# Editing an antibody Fv against protein phosphatase 5

Target, from the protein phosphatase 5 catalytic subunit: AKDYENAIKFYSQAIELNPSNAIYYGNRSLAYLRTECYGYALADATRAIELDKKYIKGYYRRAASNMALGKFRAALRDYETILSGSVGQGEGPGP

Starting Fv, with heavy (HC) and light (LC) chains each numbered sequentially: VH: EVQLLESGGGLEQPGGSLRLSCVVSGFTFRDYTMNWVRQAPGKGLEWVAIIFTYVPKTYHADSVKGRFTISRDDSKNTLFLQMNNLRAEDTAVYYCTTESYSRSEEGMAFWGQGTLVTVSS VL: DIVMTQSPLSLPVSPGEPASISCRSTQSLLVNGDNELDWYLQKPGQSPQLLIYLASKRASGVPDRFSGSGSGTYFTLKISRVEAEDFGVYYCVQGLIAPLTFGQGTKLEIK

Here is the predicted structure of the unmutated complex.
């Protein structure tokens, strides 16, 4: 919990310095998921995907966020995008 | 061709239990998210529960939460609904349905013919 | 829970005439450019069948006389010319957020 709060602070600062890095948003989204801030997690995952349509972890983060919010069809679309090979392959669900 | 065949309905007393089954053929069952939907006689449709394929997640309608449990056995292509502590208001035809999430088609595209559950004393 | 309200609840129509059914939700169904709204038809004695998904897309095998439109909280299903096989009860369903919720149904019946 404390590590995730520190991660949020770190990636927020990183985003201020480089707001076009999809990985920073993806990592902050994960920290928000782990702290149950699902709306913030969804927003960051969405932004990560907007920045890089090939960023597979972005789709996992958005799917998990939407599932936690009960938006199951939106989540299933992202899981299908990952599984159908519409984006880059080689990574499964991340921690 | 896709077939969804419900079974396990029947007459039961309040407080009793039933287990509904839905055997699926004509597609790769483990790739599909599945629902139960019910319709009381002369009434509209009511969603009951959903079970996802990609994550170990289920949701149940508040009216059945704690009493009904949706489950699946992918090795047998079978969807289940365990119905405990039945009430008169559970009387309905119960349908199993698929949930598609493809951008080319989504929604409950395939429905079984339904199985009637009657709960009365 | 999102409440879905259909209008009218009963719609008498003669074959060959147009029909229009509306559906209103208590919350916007728009997410990422998609409206999570389905339309189903239940013919007498049959299981429901999917007609329209994502508010405006026809399901496989659905004739082009069926069209869906709308966005946000207000949606319409139109039949440009009603055929004999179109009679039954029409339901809208929000698919945005669990629990899925149905409208009350609109019975399309012979005038």
């Amino acid at each position: 919990a404390k590590d995730y709060e520190n991660a949020i602070k770190f990636y927020s600062q990183a985003i201020e310095l480089n707001p076009s890095n999809a990985i920073y948003y993806g990592n902050r989204s994960l920290a928000y998921l782990r702290t149950e801030c699902y709306g913030y997690a969804l927003a960051d995952a969405t932004r990560a995907i907007e920045l890089d349509k090939k960023y597979i972890k972005g789709y996992y983060r958005r799917a998990a966020s939407n599932m936690a919010l009960g938006k199951f069809r939106a989540a299933l679309r992202d899981y299908e995008t990952i599984l159908s090979g519409s984006v880059g392959q080689g990574e499964g669900p991340g921690p | 061709e896709v077939q969804l065949l419900e079974s396990g309905g029947g007459l039961e007393q309040p407080g009793g239990s039933l287990r509904l089954s839905c055997v699926v053929s004509g597609f790769t069952f483990r790739d599909y998210t599945m629902n139960w939907v019910r319709q009381a006689p002369g009434k509209g449709l009511e969603w009951v529960a959903i079970i996802f394929t990609y994550v170990p997640k289920t949701y149940h309608a508040d009216s059945v939460k704690g009493r009904f449990t949706i489950s699946r056995d992918d090795s047998k292509n079978t969807l289940f609904l365990q119905m405990n502590n039945l009430r008169a208001e559970d009387t309905a035809v119960y349908y199993c349905t698929t949930e598609s999430y493809s951008r080319s088609e989504e929604g409950m595209a395939f429905w079984g013919q339904g199985t009637l559950v009657t709960v009365s004393s | 829970d999102i409440v879905m309200t259909q209008s009218p609840l009963s719609l008498p129509v003669s074959p060959g005439e147009p029909a229009s059914i509306s559906c209103r939700s208590t919350q916007s169904l728009l997410v990422n450019g998609d409206n999570e709204l389905d339309w189903y038809l239940q013919k007498p004695g049959q299981s429901p069948q999917l007609l329209i998904y994502l508010a405006s897309k026809r399901a496989s095998g659905v004739p082009d006389r069926f069209s869906g439109s709308g966005s946000g909280t207000y949606f319409t299903l139109k039949i440009s010319r009603v055929e004999a096989e179109d009679f039954g009860v029409y339901y809208c369903v929000q698919g945005l957020i669990a629990p899925l919720t149905f409208g009350q149904g609109t019975k399309l019946e012979i005038k």

All structures and outcomes here are computed predictions, not measurements.

## LC Trp96 and LC Gln100

Problem: With tryptophan in place of LC Leu96 and glutamine in place of LC Leu100, is the mutant predicted to hold the target as well as before?

Solution: No, it holds on less well in the prediction, so the starting design remains the parent. LC Leu96 grazes target Gly70, Lys71 and Phe72, while LC Leu100 rests against Phe72. The mutant cannot be placed reliably, so crowding at LC 96 and lost hydrophobic contact at LC 100 are only possible causes.

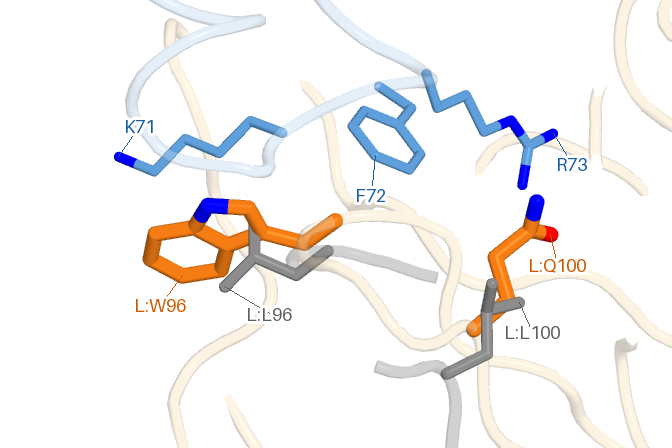
Tryptophan in place of LC Leu96 and glutamine in place of LC Leu100, with old side chains gray, new ones orange, and target Lys71, Phe72 and Arg73 blue. Each close-up shows one of several predicted models, with close polar atoms joined by dashes; the text counts only contacts that most of the models share.

## LC Trp54

Problem: Good or bad for predicted binding: tryptophan in place of LC Leu54?

Solution: Neither good nor bad. Both side chains only brush target Arg77, so the larger ring seems to add little. The parent stays.

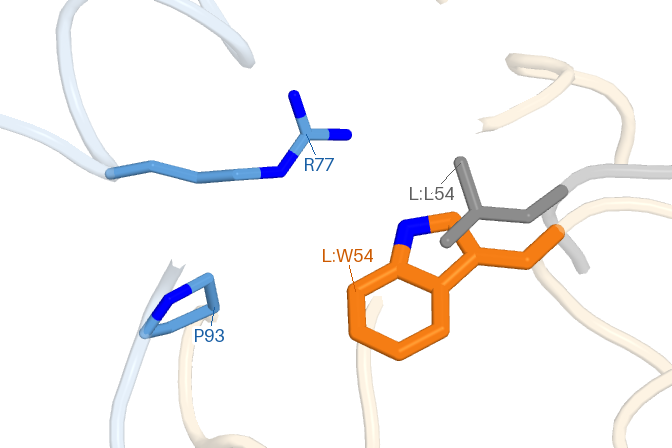
Tryptophan in place of LC Leu54, with target Arg77 and Pro93.

## HC Ala106 and LC Ala95

Problem: What do alanine in place of HC Glu106 and alanine in place of LC Gly95 do to the complex's modelled strength?

Solution: Nothing notable, and neither is kept. HC 106 gives up its salt bridge to target Arg77, which HC Arg103 now leans against, and HC Thr33 leaves target Leu76. LC Ala95, like the glycine, only skims target Phe72 and Arg73. That salt bridge may be dispensable.

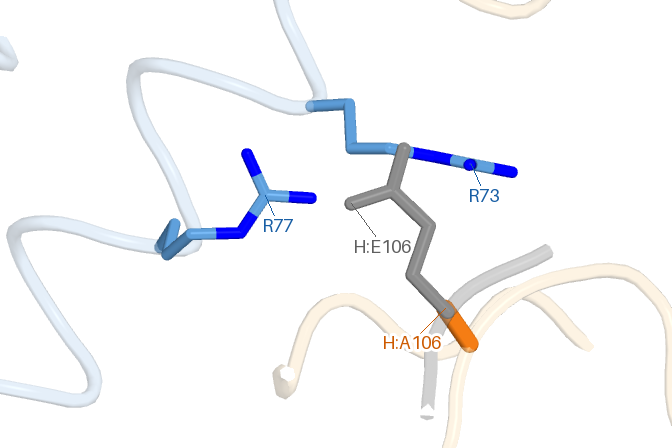
Alanine in place of HC Glu106, with target Arg73 and Arg77.

## HC His101 and LC Gln32

Problem: Do histidine in place of HC Tyr101 and glutamine in place of LC Asn32 compromise predicted recognition of the target?

Solution: No, it improves, and this mutant becomes the parent. HC His101 keeps the tyrosine's contact with target Leu76 but not with Glu80. Where LC Asn32 hardly reaches target Arg62, glutamine lies against it and hydrogen-bonds to target Asn66. The longer amide may explain the gain, though neither edit is tested alone.

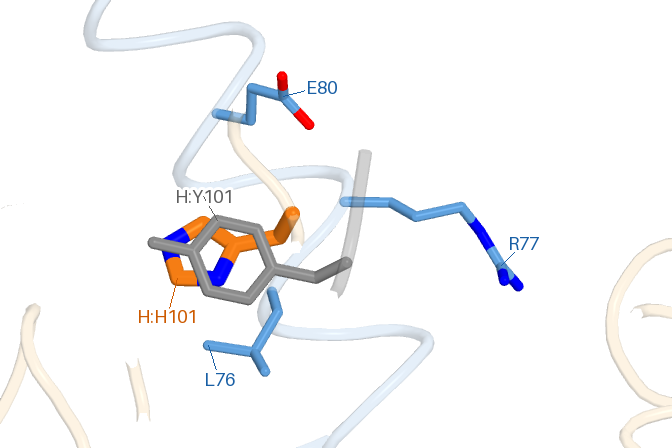
Histidine in place of HC Tyr101, with target Leu76, Arg77 and Glu80.

## LC His31 and LC Phe96

Problem: Up, down, or flat: where does predicted binding go with histidine in place of LC Val31 and phenylalanine in place of LC Leu96?

Solution: Up, and both edits carry forward. The old side chains make only glancing contacts, whereas both new rings press on target Lys71 and LC His31 hydrogen-bonds to target Asn66. Together these appear to outweigh losing the contact of HC His101 with target Leu76 and the salt bridge from LC Glu36 to target Arg73.

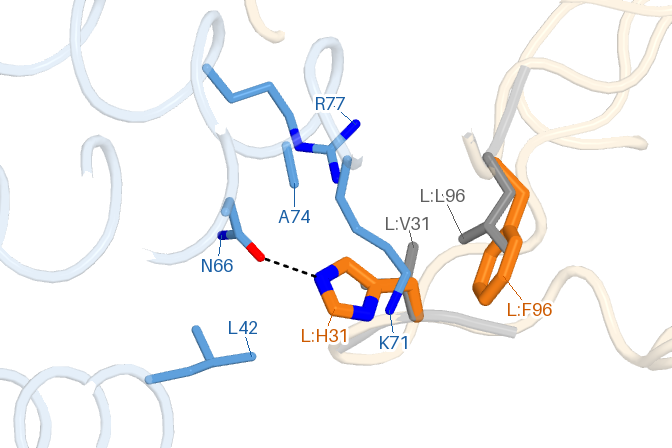
Histidine in place of LC Val31 and phenylalanine in place of LC Leu96, with target Asn66, Lys71, Ala74 and Arg77.

## HC Leu103 and LC Val95

Problem: With leucine in place of HC Arg103 and valine in place of LC Gly95, is the mutant expected to hold on as well as before?

Solution: No, its predicted hold is far weaker, and the parent stays. HC 103, previously without a steady partner, meets target Ser84. LC 95 closes in on target Arg73, and HC Tyr59 gains target Gly70. However, LC His31 and Gln32 lose their hydrogen bonds to target Asn66, and His31 leaves target Lys71. The branched valine may shift the light chain, but either edit could be responsible.

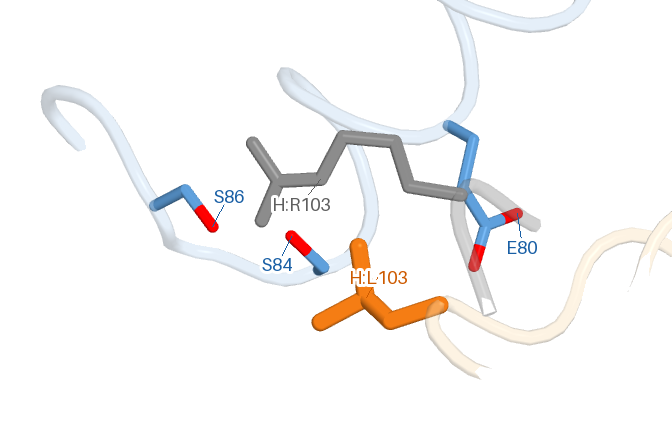
Leucine in place of HC Arg103, with target Glu80, Ser84 and Ser86 and the old binder laid onto the new pose.

## LC Val96

Problem: Good or bad for computed binding: valine in place of LC Phe96?

Solution: Good, and valine joins the parent. It gives up the ring's packing against target Lys71 and only grazes Gly70 through Phe72, but LC Glu36 regains its salt bridge to target Arg73. A smaller side chain here may let that charge pair settle.

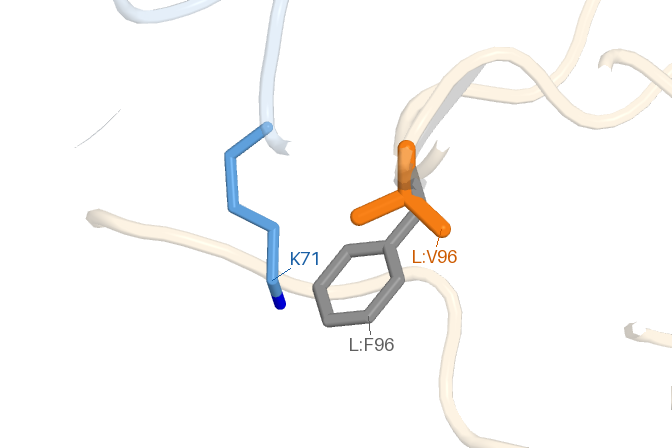
Valine in place of LC Phe96, with target Lys71.

## LC Ala95 and LC Val98

Problem: What do alanine in place of LC Gly95 and valine in place of LC Ala98 do to the complex's predicted strength?

Solution: They strengthen it, and both are kept. LC Ala95 sits against target Phe72 and Arg73, which glycine only skims. LC Val98 retains the backbone hydrogen bond to target Gly70 and the contact with Phe72, and now also packs against Gly70. Elsewhere, HC Tyr54 gains a hydrogen bond to target Glu80. These small nonpolar additions plausibly fill spare room.

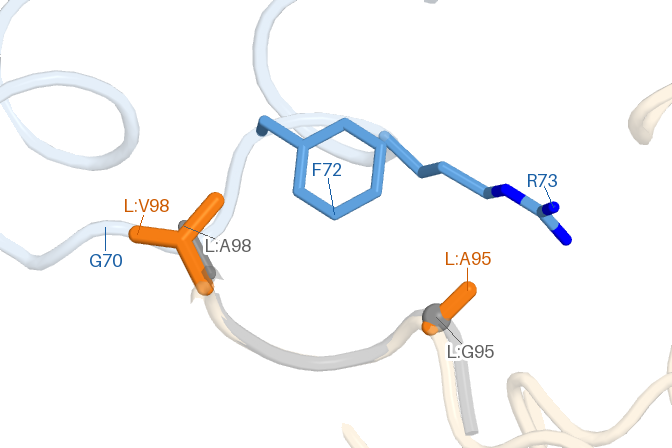
Alanine in place of LC Gly95 and valine in place of LC Ala98, with target Gly70, Phe72 and Arg73.

## HC Leu52 and HC Pro106

Problem: Do leucine in place of HC Phe52 and proline in place of HC Glu106 compromise modelled recognition?

Solution: No, it is essentially unaffected, and the parent stays. Leucine covers target Met67, Phe72 and Leu76 as phenylalanine does. Proline drops the salt bridge to target Arg77, but HC His101 picks up that residue through packing and a backbone hydrogen bond. LC Ile97 gains target Leu69 while LC Ala95 loses target Phe72, so the changes may cancel.

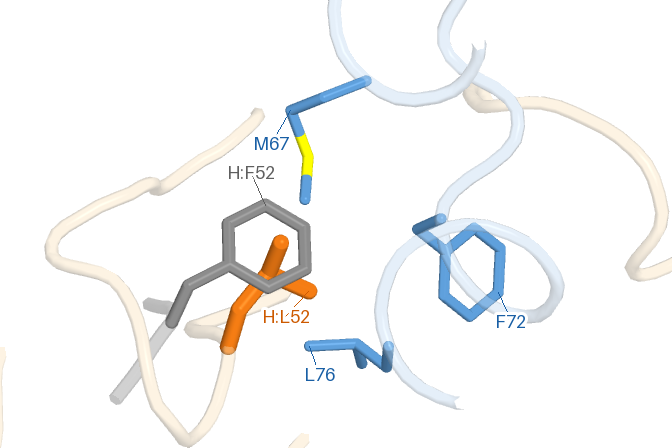
Leucine in place of HC Phe52, with target Met67, Phe72 and Leu76.

## HC Tyr52 and LC Ser38

Problem: With tyrosine in place of HC Phe52 and serine in place of LC Asp38, does the modelled mutant still hold on as well?

Solution: No, it is predicted to hold far less well, and both edits are dropped. In the parent, HC Phe52 lies among target Met67, Phe72 and Leu76, and LC Asp38 forms a salt bridge with target Arg73. The mutant yields no dependable structure, so a buried hydroxyl and a lost charge partner both remain conjectures.

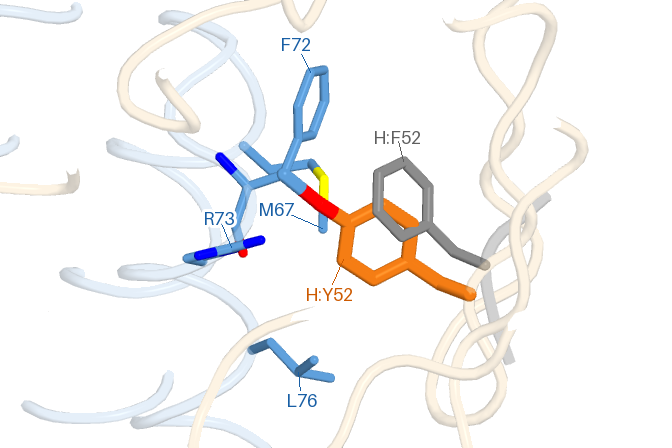
Tyrosine in place of HC Phe52, with target Met67, Phe72, Arg73 and Leu76.

## HC Glu104

Problem: Up, down, or flat: how does glutamate in place of HC Ser104 affect predicted binding?

Solution: Flat. Neither residue has a lasting contact with the target, so the added charge apparently finds no partner. The parent is unchanged.

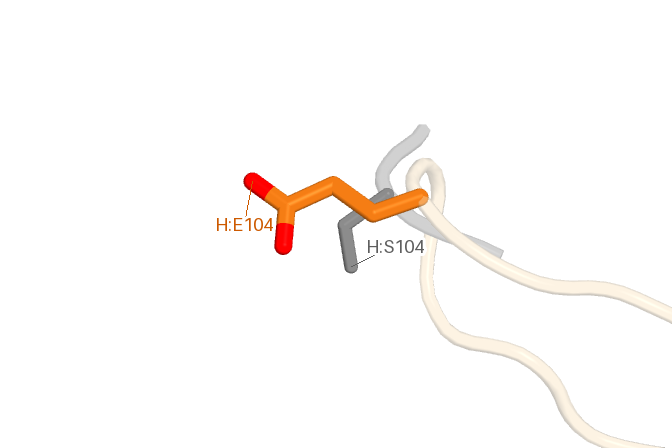
Glutamate in place of HC Ser104, with no target residue near enough to draw.

## HC Leu54 and HC Pro103

Problem: Good or bad for predicted binding: leucine in place of HC Tyr54 and proline in place of HC Arg103?

Solution: Bad, so the parent stays. HC Tyr54 lies along target Leu76, Tyr79, Glu80 and Leu83 and hydrogen-bonds to Glu80, while leucine keeps only Tyr79 and Leu83. HC 103 trades a hydrogen bond to target Thr81 for packing against Glu80. Lost contacts or a loop stiffened by proline could account for the decline.

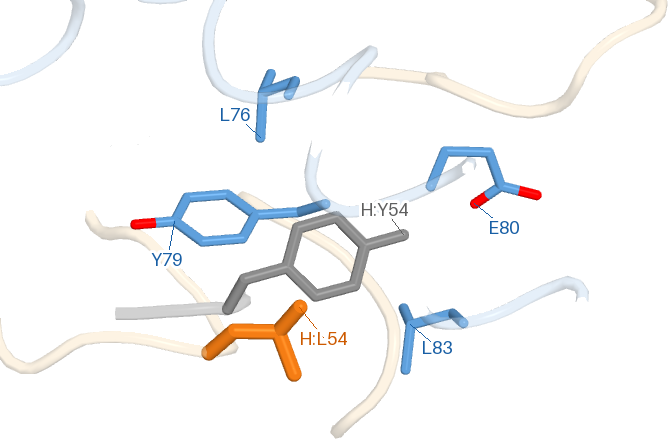
Leucine in place of HC Tyr54, with target Leu76, Tyr79, Glu80 and Leu83.

## HC Arg59 and LC Leu96

Problem: What do arginine in place of HC Tyr59 and leucine in place of LC Val96 do to the complex's computed strength?

Solution: They weaken it, and neither is kept. HC Tyr59 hydrogen-bonds to the backbone of target Met67, a residue the arginine scarcely reaches. LC Leu96 presses on target Lys71 more than valine does, while LC Ala95 loses target Phe72 and LC Val98 stops packing against target Gly70. Both the missing bond and the extra bulk may contribute.

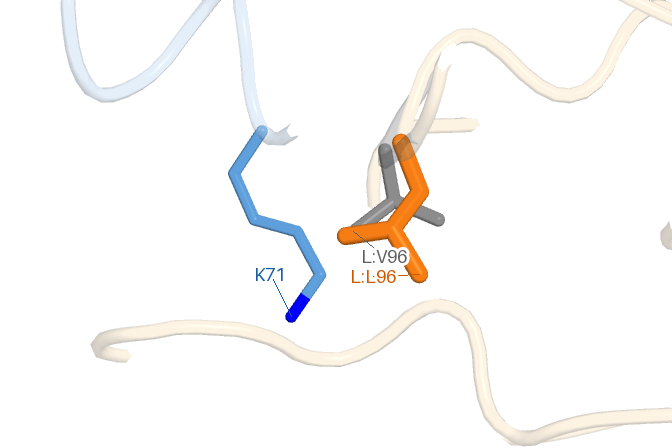
Leucine in place of LC Val96, with target Lys71.

## HC Gln106 and LC Trp32

Problem: Do glutamine in place of HC Glu106 and tryptophan in place of LC Gln32 compromise predicted recognition?

Solution: Yes, severely, and the parent stays. HC Gln106 replaces the salt bridge to target Arg77 with hydrogen bonds to Arg73 and Arg77. LC Trp32 reaches target Leu42 and Arg62, but LC 31 and 32 both stop hydrogen-bonding to target Asn66. HC Tyr54 and LC Ala95 also lose packing against target Glu80 and Phe72, respectively. Since other mutants tolerate losing HC Glu106, disruption at target Asn66 seems the likelier cause.

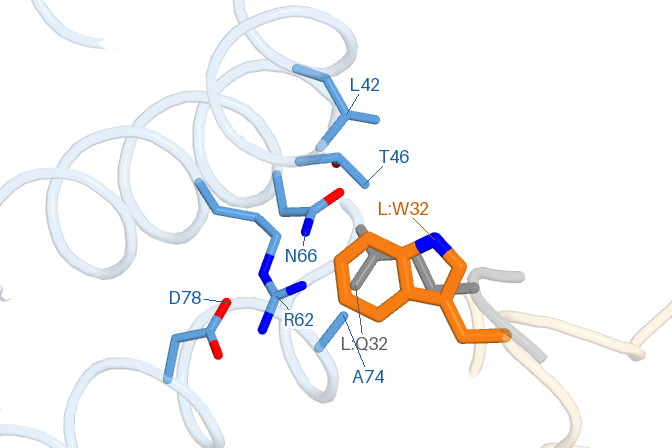
Tryptophan in place of LC Gln32, with target Leu42, Arg62 and Asn66.

## HC Leu54 and HC Ala106

Problem: Up, down, or flat: where does predicted binding go with leucine in place of HC Tyr54 and alanine in place of HC Glu106?

Solution: Up, and both edits are kept. Leucine loses the hydrogen bond to target Glu80 but this time keeps the packing along Leu76, Tyr79, Glu80 and Leu83. Alanine gives up the salt bridge to target Arg77, which HC His101 now engages through packing and a backbone hydrogen bond. HC Arg103 gains target Pro93, while LC Ala95 loses target Phe72. HC Leu54 fares worse alongside HC Pro103, which suggests that the accompanying loop edit matters.

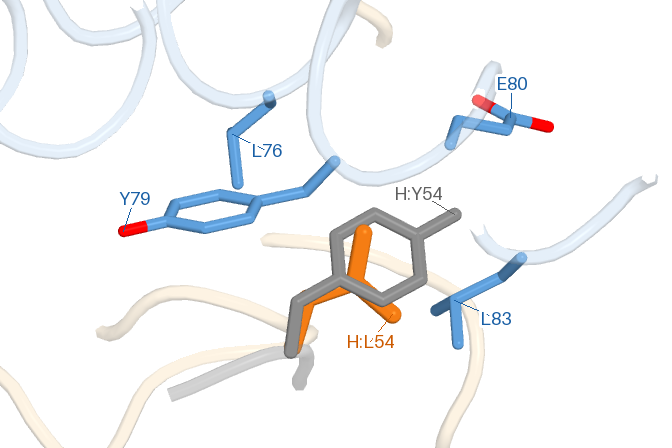
Leucine in place of HC Tyr54, with target Leu76, Tyr79, Glu80 and Leu83.

## What this target wants from a binder

The best design, predicted to bind far better than the start, carries HC Leu54, His101 and Ala106 with LC His31, Gln32, Ala95, Val96 and Val98.

Its sequence: VH: EVQLLESGGGLEQPGGSLRLSCVVSGFTFRDYTMNWVRQAPGKGLEWVAIIFTLVPKTYHADSVKGRFTISRDDSKNTLFLQMNNLRAEDTAVYYCTTESHSRSEAGMAFWGQGTLVTVSS VL: DIVMTQSPLSLPVSPGEPASISCRSTQSLLHQGDNELDWYLQKPGQSPQLLIYLASKRASGVPDRFSGSGSGTYFTLKISRVEAEDFGVYYCVQAVIVPLTFGQGTKLEIK

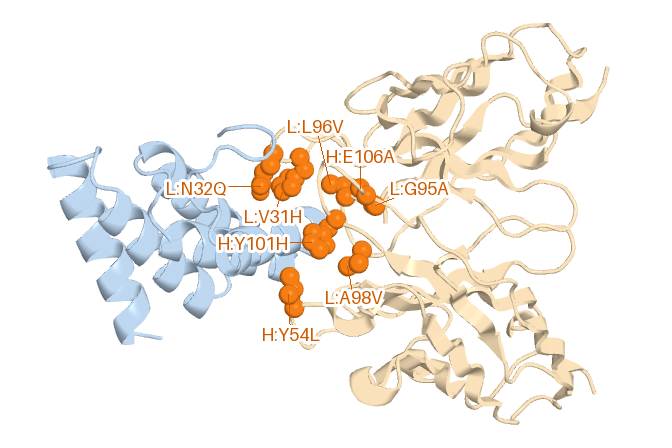
The whole final complex, with the target pale blue, the binder pale orange and side chains that differ from the start as orange spheres.

The predictions favor nonpolar cover for target Phe72, supplied by HC Ile50 and Phe52 and LC Val98 and Leu100, with HC Leu54 extending along target Leu76, Tyr79 and Leu83. They favor acidic partners for the target's arginines: HC Glu99 and LC Glu36 and Asp38 for Arg73, and LC Asp34 and Glu36 for Arg77. Hydrogen bonds complete the site, from LC His31 and Gln32 to target Asn66, HC Tyr59 to the target Met67 backbone, and HC His101 to target Arg77 and Glu80.

Small side chains appear to suit LC 95 and 96, and HC 106 need not be acidic. The predictions lean against adding bulk at LC 95 or 96, disturbing the bonds to target Asn66 or Met67, putting polar groups beside target Phe72, and replacing LC Asp38 or HC Arg103, although most of these cautions rest on paired edits.